Mutating a nanobody against an AMP-binding enzyme C-terminal domain protein

The target is an AMP-binding enzyme C-terminal domain-containing protein from the fungal family Physalacriaceae.

Target sequence: MNTFDPDRAKLSEEVETIIYTHPGQYVREVVVAGVSAGTSRNRHEKLLRAWIVLSKAGEKAGDPAVVDALRRWTERNLVKSKWLHGGIEVVGEFPESSNGKTLRRVLVDDYERRVGVFLKGKL

The binder is a nanobody (VHH) of 117 residues, which starts as: EVQLVESGGGLVQTGGSLRLSCTASGSLSGLTNVGWYRQVPGTQYELVAGILDNGEKLYEDSVKGRFTISRDNAKNTLYLQMNSLKPEDTGMYYCAGDRRGSDDLSWGQGTQVTVSS

Modelled complex:
């Protein structure tokens, strides 16, 4: 499998744009990236997951309402292969490099680590 | 901080049913993936059933078709419906979930399930 895929970068940007432009204006920042859940039967399968930082309108509406609204919005505006099967997570802020670049890999690694801990059930 | 409280355990005959409940107190957004674990005597805890934050449900092979996990968001409660119980299902059952930014699960105190022959 290639380690670089420009079509994946374009896919993430497309989904990010749809999320960001929801008419409710719930989203201040968004990152979409593929994740590997420990439950996948395919060792190379990636699921699209979104991380969002809420706007003031999003904060007022509340996390569960925003997540549900964005899921329905993306499903209405995107073909099924582009749906957020990896879920949507609200975060306070994104991890950044020293020069201010969002560190997408940190978001992915944190999620995959948490799923791994959950599946193993260590006390 | 989220506190988890389990209930619904007890003694039941082989073939019987129990419904376990787990109610979270504190912030609901503190947990992402949630599930039920059991401790088999002499071994580590094992995941019996879980719900990932994307809605995907997971079951240990030995309980598939007999146990059903569900979540009531309005009551902030996780359920485990346990049907067709067997003596091998005997154990301490724990509700647990992961928190964002933590290396460990948040665990309840457990509820005992005992299935007699």
């Amino acid at each position: 499998m290639n380690t670089f895929d420009p079509d994946r970068a374009k896919l993430s940007e497309e989904v990010e744009t749809i999320i960001y432009t929801h008419p409710g204006q719930y989203v201040r920042e968004v990152v979409v990236a593929g994740v590997s859940a420990g439950t996948s039967r395919n060792r190379h399968e990636k699921l699209l997951r979104a991380w969002i930082v809420l706007s003031k309108a999003g904060e007022k509406a509340g996390d569960p309402a925003v997540v549900d609204a964005l899921r329905r919005w993306t499903e209405r505006n995107l073909v099924k292969s582009k749906w957020l099967h990896g879920g949507i997570e609200v975060v306070g802020e994104f991890p950044e490099s020293s020069n201010g670049k969002t560190l997408r890999r940190v978001l992915v690694d944190d999620y995959e680590r948490r799923v791994g801990v959950f599946l193993k059930g260590k006390l | 901080e989220v506190q988890l409280v389990e209930s619904g355990g007890g003694l039941v005959q082989t073939g019987g049913s129990l419904r376990l409940s787990c109610t979270a107190s504190g912030s609901l957004s503190g947990l992402t993936n949630v599930g039920w674990y059991r401790q088999v005597p002499g071994t580590q805890y094992e995941l019996v059933a879980g719900i990932l934050d994307n809605g995907e449900k997971l079951y240990e092979d030995s309980v598939k078709g007999r146990f059903t996990i569900s979540r009531d968001n309005a009551k902030n409660t996780l359920y485990l419906q346990m049907n067709s119980l067997k003596p091998e299902d005997t154990g301490m059952y724990y509700c647990a979930g992961d928190r964002r930014g933590s290396d460990d699960l948040s665990w309840g105190q457990g509820t005992q399930v005992t299935v007699s022959s």

Numbering is sequential along each chain and follows no antibody scheme. Much of the site lies on the target's last helix, including Arg113, Arg114, Val115, Val117, Phe118 and Leu119, and on the tail from Gly121 to Leu123. Nearby are a strand bearing Leu47 and Arg49 and loops bearing Thr39, His85 and Gly86.

The starting nanobody uses both its framework and its three binding loops, CDR1 to CDR3. Its Asn33, Tyr37, Leu47, Leu52 and Leu105 gather around target Phe118, while its Tyr45 and Trp107 lie against the tail.

Each variant is built on, and compared with, the best design so far, called the current lead. All structures and outcomes here are predictions from models, and none has been checked by experiment.

1. Would Gly35→Lys + Leu105→Ile make the binder better? Prediction: Probably not; it looks worse, and the starting design remains the current lead. Binder Gly35 in CDR1 only grazes target Phe118, while Leu105 in CDR3 rests against target Val117, Phe118 and Gly121. The variant cannot be placed reliably on the target, so its contacts are unknown. A long, charged lysine may crowd the aromatic ring, or isoleucine may fit less well than leucine, but the two effects cannot be separated.

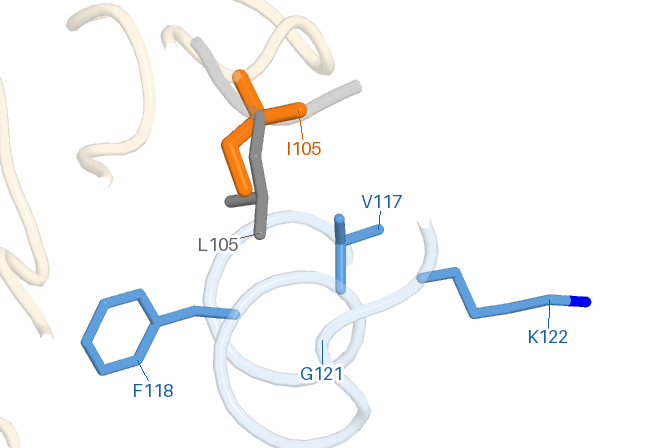
Leu105→Ile is overlaid on the earlier design's pose, with the old side chain in gray, the new one in orange, and target Val117, Phe118, Gly121 and Lys122 in blue. In every panel, a dashed line is a polar contact in that particular model; some don't hold up in repeat predictions, and the text doesn't count them.

2. What happens to binding in the Arg100→Lys variant? Prediction: It likely stays put, and the mutation is not kept. Arg100 in CDR3 lies against target Glu89 and Val91 and forms a salt bridge with the glutamate. Lysine keeps the positive charge but makes no lasting contact. Since the loss costs little, this salt bridge probably contributes little to the interface.

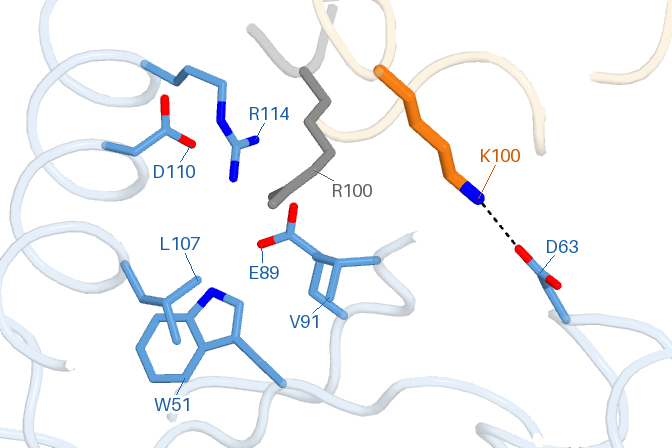
Arg100→Lys is shown with target residues including Glu89, Val91 and Asp110.

3. What is the expected binding outcome of Gly35→Arg + Asn54→Asp + Asp98→Tyr + Gly101→Trp relative to the current lead? Prediction: Likely severely impaired, so none is carried forward. In the lead, Asn54 in CDR2 hydrogen-bonds to the backbone of target His85 and sits against Gly86. The other three residues only brush the target helix: Gly35 at Phe118, Asp98 at Arg114 and Val115, and Gly101 around Asp110, Arg113 and Arg114. No dependable bound structure emerges for the variant. Replacing two glycines with large residues could cause clashes or distort the loops, though no single mutation can be blamed.

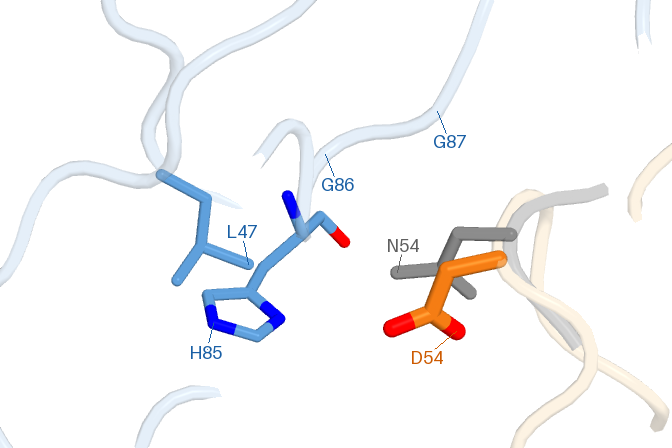
Asn54→Asp is laid onto the earlier pose beside target Leu47, His85, Gly86 and Gly87.

4. Is Glu56→Asp deleterious to binding of the target? Prediction: No, it appears neutral, and the current lead stands. Glu56 in CDR2 makes only glancing contact with target Thr39, and the shorter aspartate has no consistent partner. The swap preserves the negative charge and gives up very little, which may be why it hardly registers.

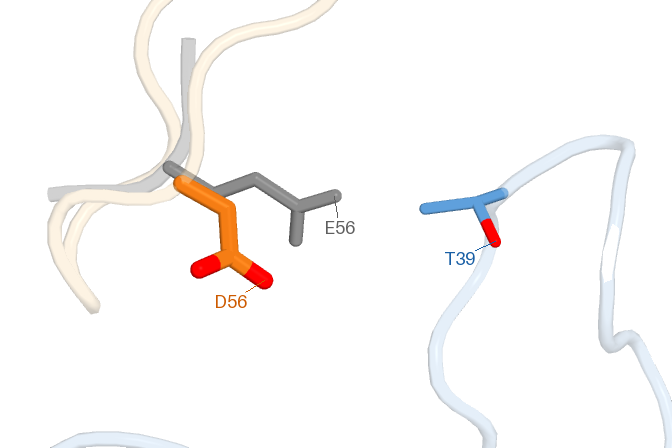
Glu56→Asp is shown with target Thr39.

5. Where does the Asp98→Leu variant land relative to the current lead? Prediction: Above it, and it becomes the new lead. Asp98 in CDR3 skims target Arg114 and Val115 without forming a salt bridge, whereas leucine settles against Arg114. Arginine has a hydrocarbon stem beneath its charged tip, so a nonpolar neighbor may suit this spot better than an unpaired acid. The gain comes even though binder Arg100 loses its salt bridge to target Glu89 and the backbone of binder Ser102 loses its hydrogen bond to target Arg113.

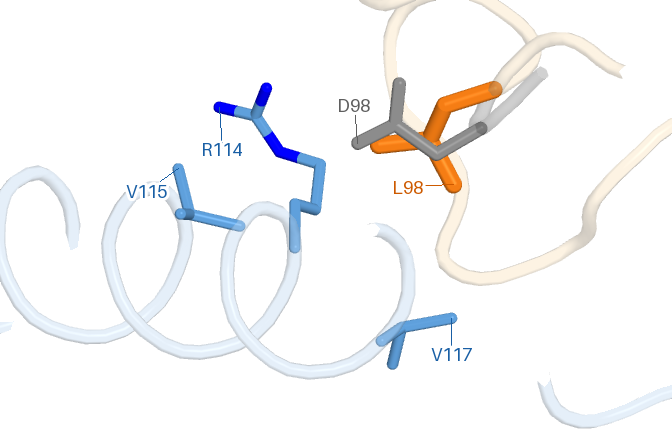
Asp98→Leu is shown with target Arg114, Val115 and Val117.

6. Would Leu105→Asp make the binder better? Prediction: Probably not; it looks far worse, and leucine stays. In the current lead, this CDR3 residue covers target Val117 and Gly121, where the helix gives way to the tail. With aspartate, the nanobody finds no convincing position on the target. The likely reason is that a short, charged side chain removes hydrophobic packing and is costly to bury against a nonpolar surface.

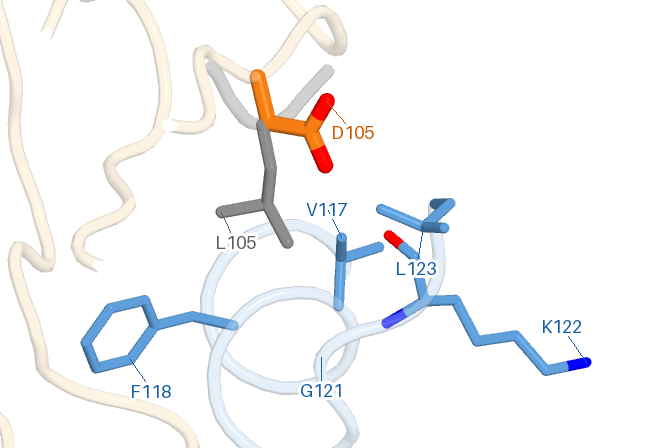
Leu105→Asp is overlaid on the earlier pose near target Val117, Phe118, Gly121, Lys122 and Leu123.

7. What happens to binding in the Gly35→Arg + Leu58→Pro + Leu98→Glu + Ser102→Thr variant? Prediction: It likely goes down sharply, and the current lead is unchanged. Beforehand, binder Leu58 leans on target Thr39 and binder Leu98 on Arg114, while Gly35 and Ser102 lightly touch target Phe118 and Arg114, respectively. The variant's placement is too uncertain to read contacts from. Proline could disturb the CDR2 backbone, glutamate puts an acid back at position 98, and arginine may not fit at position 35. Any of these might contribute.

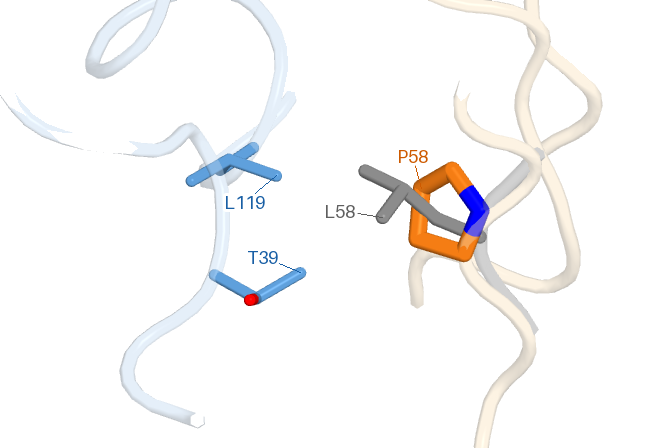
Leu58→Pro is laid onto the earlier pose beside target Thr39 and Leu119.

8. What binding outcome is expected for Ser29→Trp + Asn54→Ser relative to the current lead? Prediction: Likely improved, and both mutations are carried forward. Ser29 in CDR1 has no stable contact, but tryptophan reaches target Asp63, Pro64 and Val67 on another helix. Binder Ser54 stays against target Gly86 while giving up asparagine's hydrogen bond to the His85 backbone. Elsewhere, binder Leu52 now meets target Val115, and binder Glu56 meets target Ala37 and hydrogen-bonds to the Gly38 backbone. A broad indole ring over proline and valine is a plausible source of the gain, but neither mutation is tested alone.

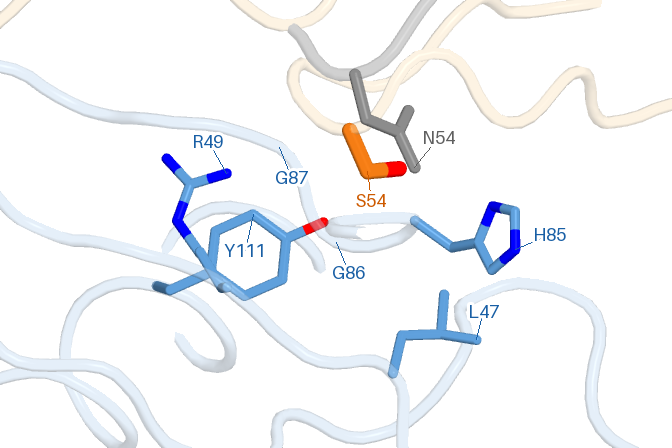
Asn54→Ser is shown with target residues including Arg49, His85, Gly86 and Gly87.

9. Is Gly35→His + Asp103→Trp deleterious to binding of the target? Prediction: Yes, strongly deleterious, and both are dropped. In the current lead, Asp103 in CDR3 forms a salt bridge with target Arg113, and Gly35 just reaches target Phe118. The variant yields no trustworthy arrangement of the complex. Tryptophan removes the charge pairing and histidine adds bulk where there was no side chain, so either or both could be responsible.

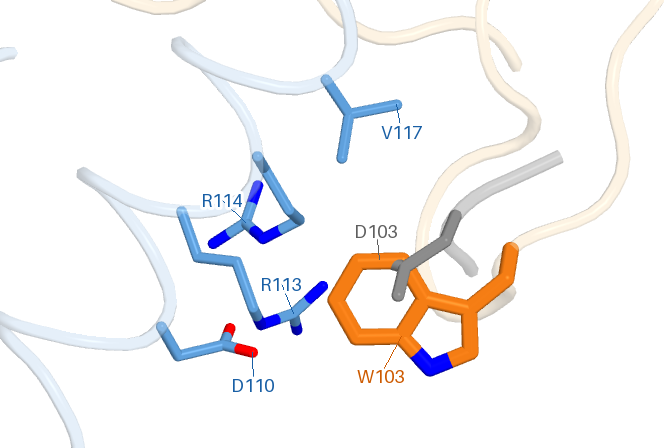
Asp103→Trp is overlaid on the earlier pose near target Asp110, Arg113, Arg114 and Val117.

10. Where does the Glu56→Ile variant land relative to the current lead? Prediction: Above it, so Ile56 joins the lead. The glutamate lies against target Ala37 and Leu47 and hydrogen-bonds to the Gly38 backbone. Isoleucine merely brushes target Leu47 and His85, and binder Leu52 loses its packing against target Val115. These thinner contacts do not explain the improvement. One possibility is that a nonpolar residue is easier than an acid to shield from water beside target Leu47.

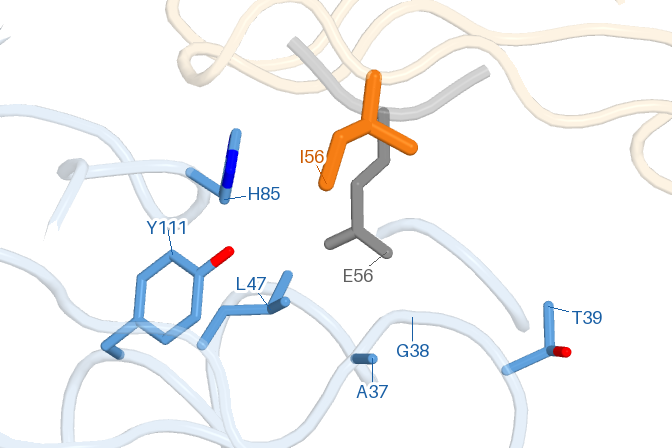
Glu56→Ile is shown with target residues including Ala37, Gly38, Leu47 and His85.

11. Would Asp103→Ser make the binder better? Prediction: Probably not; it looks unchanged, and the current lead stands. Binder Asp103 pairs with target Arg113 but also sits near the negative charge of target Asp110. Serine only skims target Arg113, Arg114 and Val117, while binder Leu47 gains contact with target Leu119. Removing an attraction and a repulsion together may leave the balance about even.

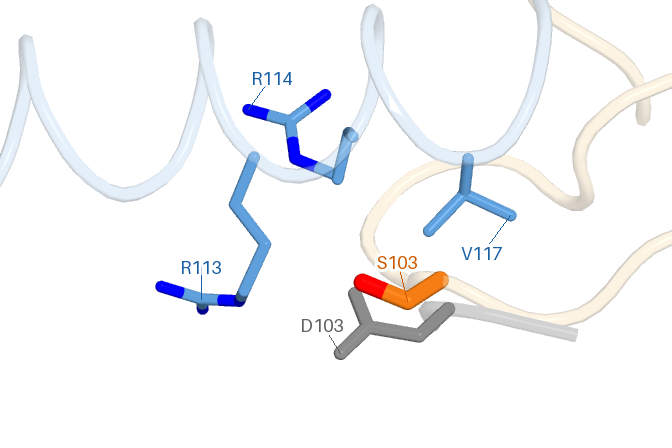
Asp103→Ser is shown with target Arg113, Arg114 and Val117.

12. What happens to binding in the Val34→Phe + Gly35→Ala + Leu58→Val + Leu105→Ile variant? Prediction: It likely falls a long way, and nothing is kept. In the current lead, Val34 and Gly35 graze target Phe118, Leu58 grazes target Thr39 and Leu119, and Leu105 rests on target Gly121. The variant has no well-defined binding position. All the new side chains are nonpolar, which suggests a problem of size or shape without showing where it lies.

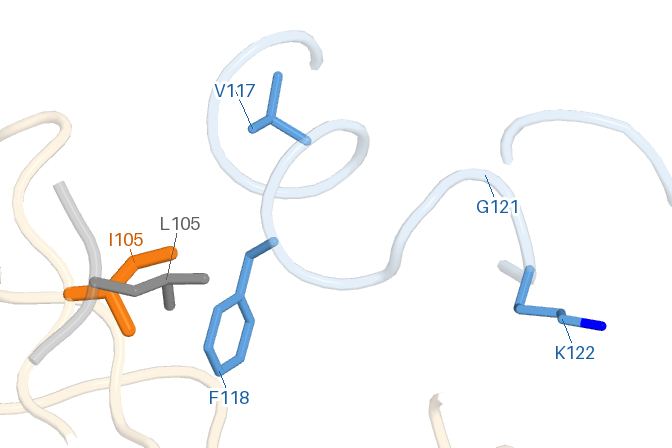
Leu105→Ile is shown with target Val117, Phe118, Gly121 and Lys122.

13. How is Leu52→Phe expected to bind relative to the current lead? Prediction: Likely comparably, so the lead does not change. Leu52 in CDR2 sits against target Phe118, and phenylalanine reaches both that ring and Val115. In addition, binder Leu47 meets target Leu119, binder Leu105 meets target Val117, and binder Ser54 hydrogen-bonds to the target His85 backbone. The hydrophobic patch seems to accept either side chain, and the added contacts bring no clear benefit.

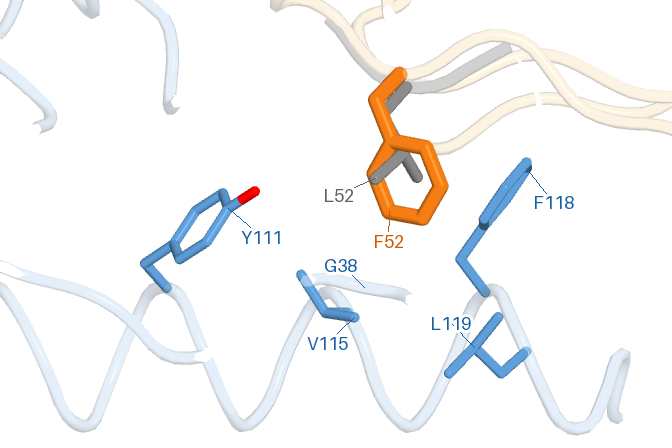
Leu52→Phe is shown with target residues including Tyr111, Val115, Phe118 and Leu119.

14. Is Leu58→Val deleterious to binding of the target? Prediction: Yes, highly deleterious, and leucine is retained. Both side chains make only light contact from CDR2 with target Thr39 and Leu119. Farther off, binder Trp107 loses its packing against target Gly121, while binder Leu47 gains contact with target Leu119. These small shifts do not account for so large a drop. Valine is shorter and branches closer to the backbone, so it may support the nanobody's binding face less well.

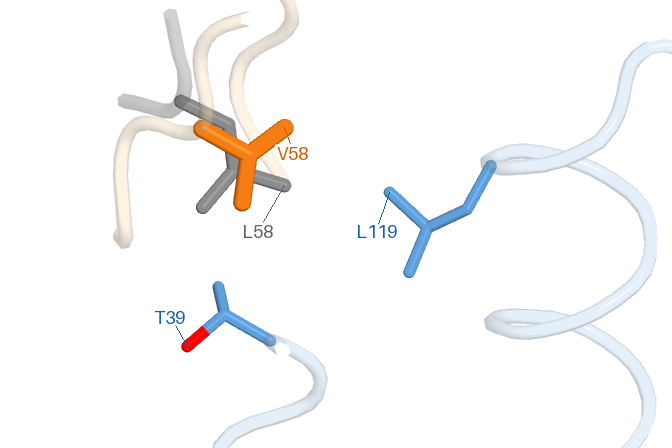
Leu58→Val is shown with target Thr39 and Leu119.

15. Where does the Leu52→Phe + Ile56→Leu + Ser102→Thr + Asp103→Ser variant land relative to the current lead? Prediction: Above it, and all four mutations are adopted. Binder position 52 shifts its packing from target Phe118 to Val115. Ser103 replaces the salt bridge to target Arg113 with a hydrogen bond and removes the like charge near target Asp110. Binder Leu56 and Thr102 only brush target Leu47 and Arg114, respectively. Binder Leu47, Ser54 and Leu105 gain the same contacts as in variant 13. Since Leu52→Phe and Asp103→Ser each look neutral alone, the gain may come from their combination, from the other two mutations, or from both.

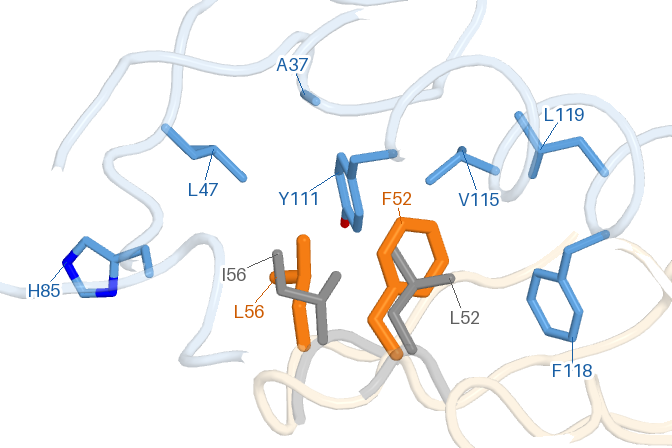
Leu52→Phe + Ile56→Leu is shown with target residues including Leu47, His85, Val115 and Phe118.

16. Would Asp53→Tyr + Thr102→Tyr make the binder better? Prediction: Probably not; it looks much worse, and the current lead holds. Asp53 in CDR2 forms a salt bridge with target Arg49, while Thr102 in CDR3 has slight contact with target Arg114. The variant cannot be positioned with any certainty. Losing the charge pair is a plausible cause, but either bulky tyrosine could also clash.

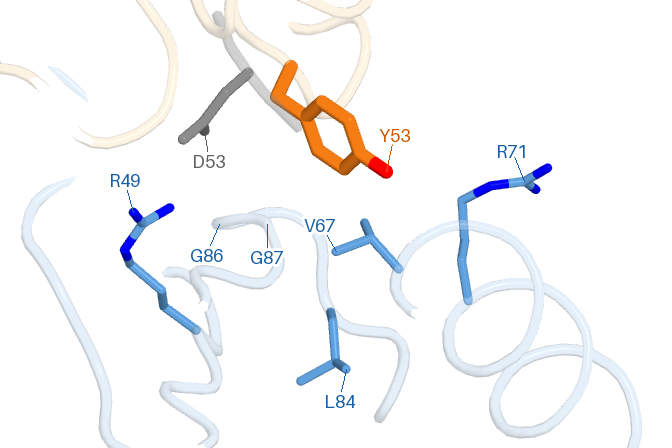
Asp53→Tyr is laid onto the earlier pose among target residues including Arg49, Val67, Arg71 and Gly86.

The best design overall is variant 15, which is predicted to be far better than the start and has a confidently modelled interface. It carries Ser29→Trp + Leu52→Phe + Asn54→Ser + Glu56→Leu + Asp98→Leu + Ser102→Thr + Asp103→Ser.

Final sequence: EVQLVESGGGLVQTGGSLRLSCTASGSLWGLTNVGWYRQVPGTQYELVAGIFDSGLKLYEDSVKGRFTISRDNAKNTLYLQMNSLKPEDTGMYYCAGLRRGTSDLSWGQGTQVTVSS

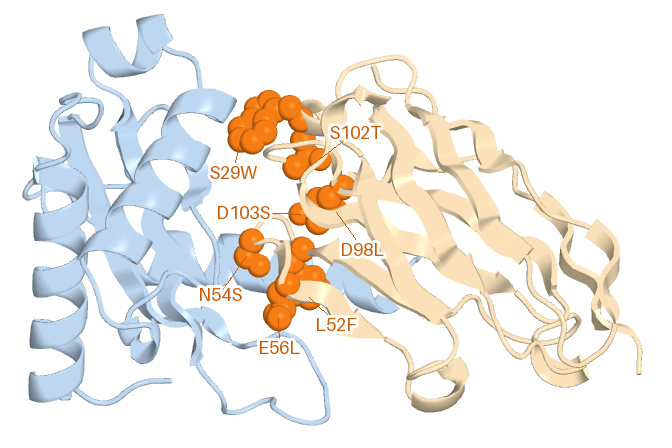
The whole final complex is shown with the target in pale blue, the binder in pale orange, and side chains that differ from the start as orange spheres.

For this target, the predictions favor a largely hydrophobic face over the last helix and tail. Binder Asn33, Tyr37, Leu47 and Leu98 surround target Phe118, with Tyr37 also hydrogen-bonding to its backbone, and binder Tyr45 and Trp107 cover the tail. Single mutations in the binder give the clearest preferences: leucine over aspartate at 98 and 105, leucine over valine at 58, and isoleucine over glutamate at 56, where leucine also appears acceptable. Position 52 takes leucine or phenylalanine.

Around that core, the favored design has Trp29 against target Pro64 and Val67, Asp53 paired with target Arg49, and small polar serines at 54 and 103 bonding to the target's His85 backbone and Arg113. Any advantage of these choices rests on combined mutations and is less certain. The salt bridges from binder positions 100 and 103 appear dispensable.

The predictions argue against an acid at binder position 105, shortening Leu58 to valine, and placing tyrosines at 53 and 102 together. They also favor leaving binder Gly35 alone beside target Phe118: every variant that replaces it fares worse, although each carries other mutations too.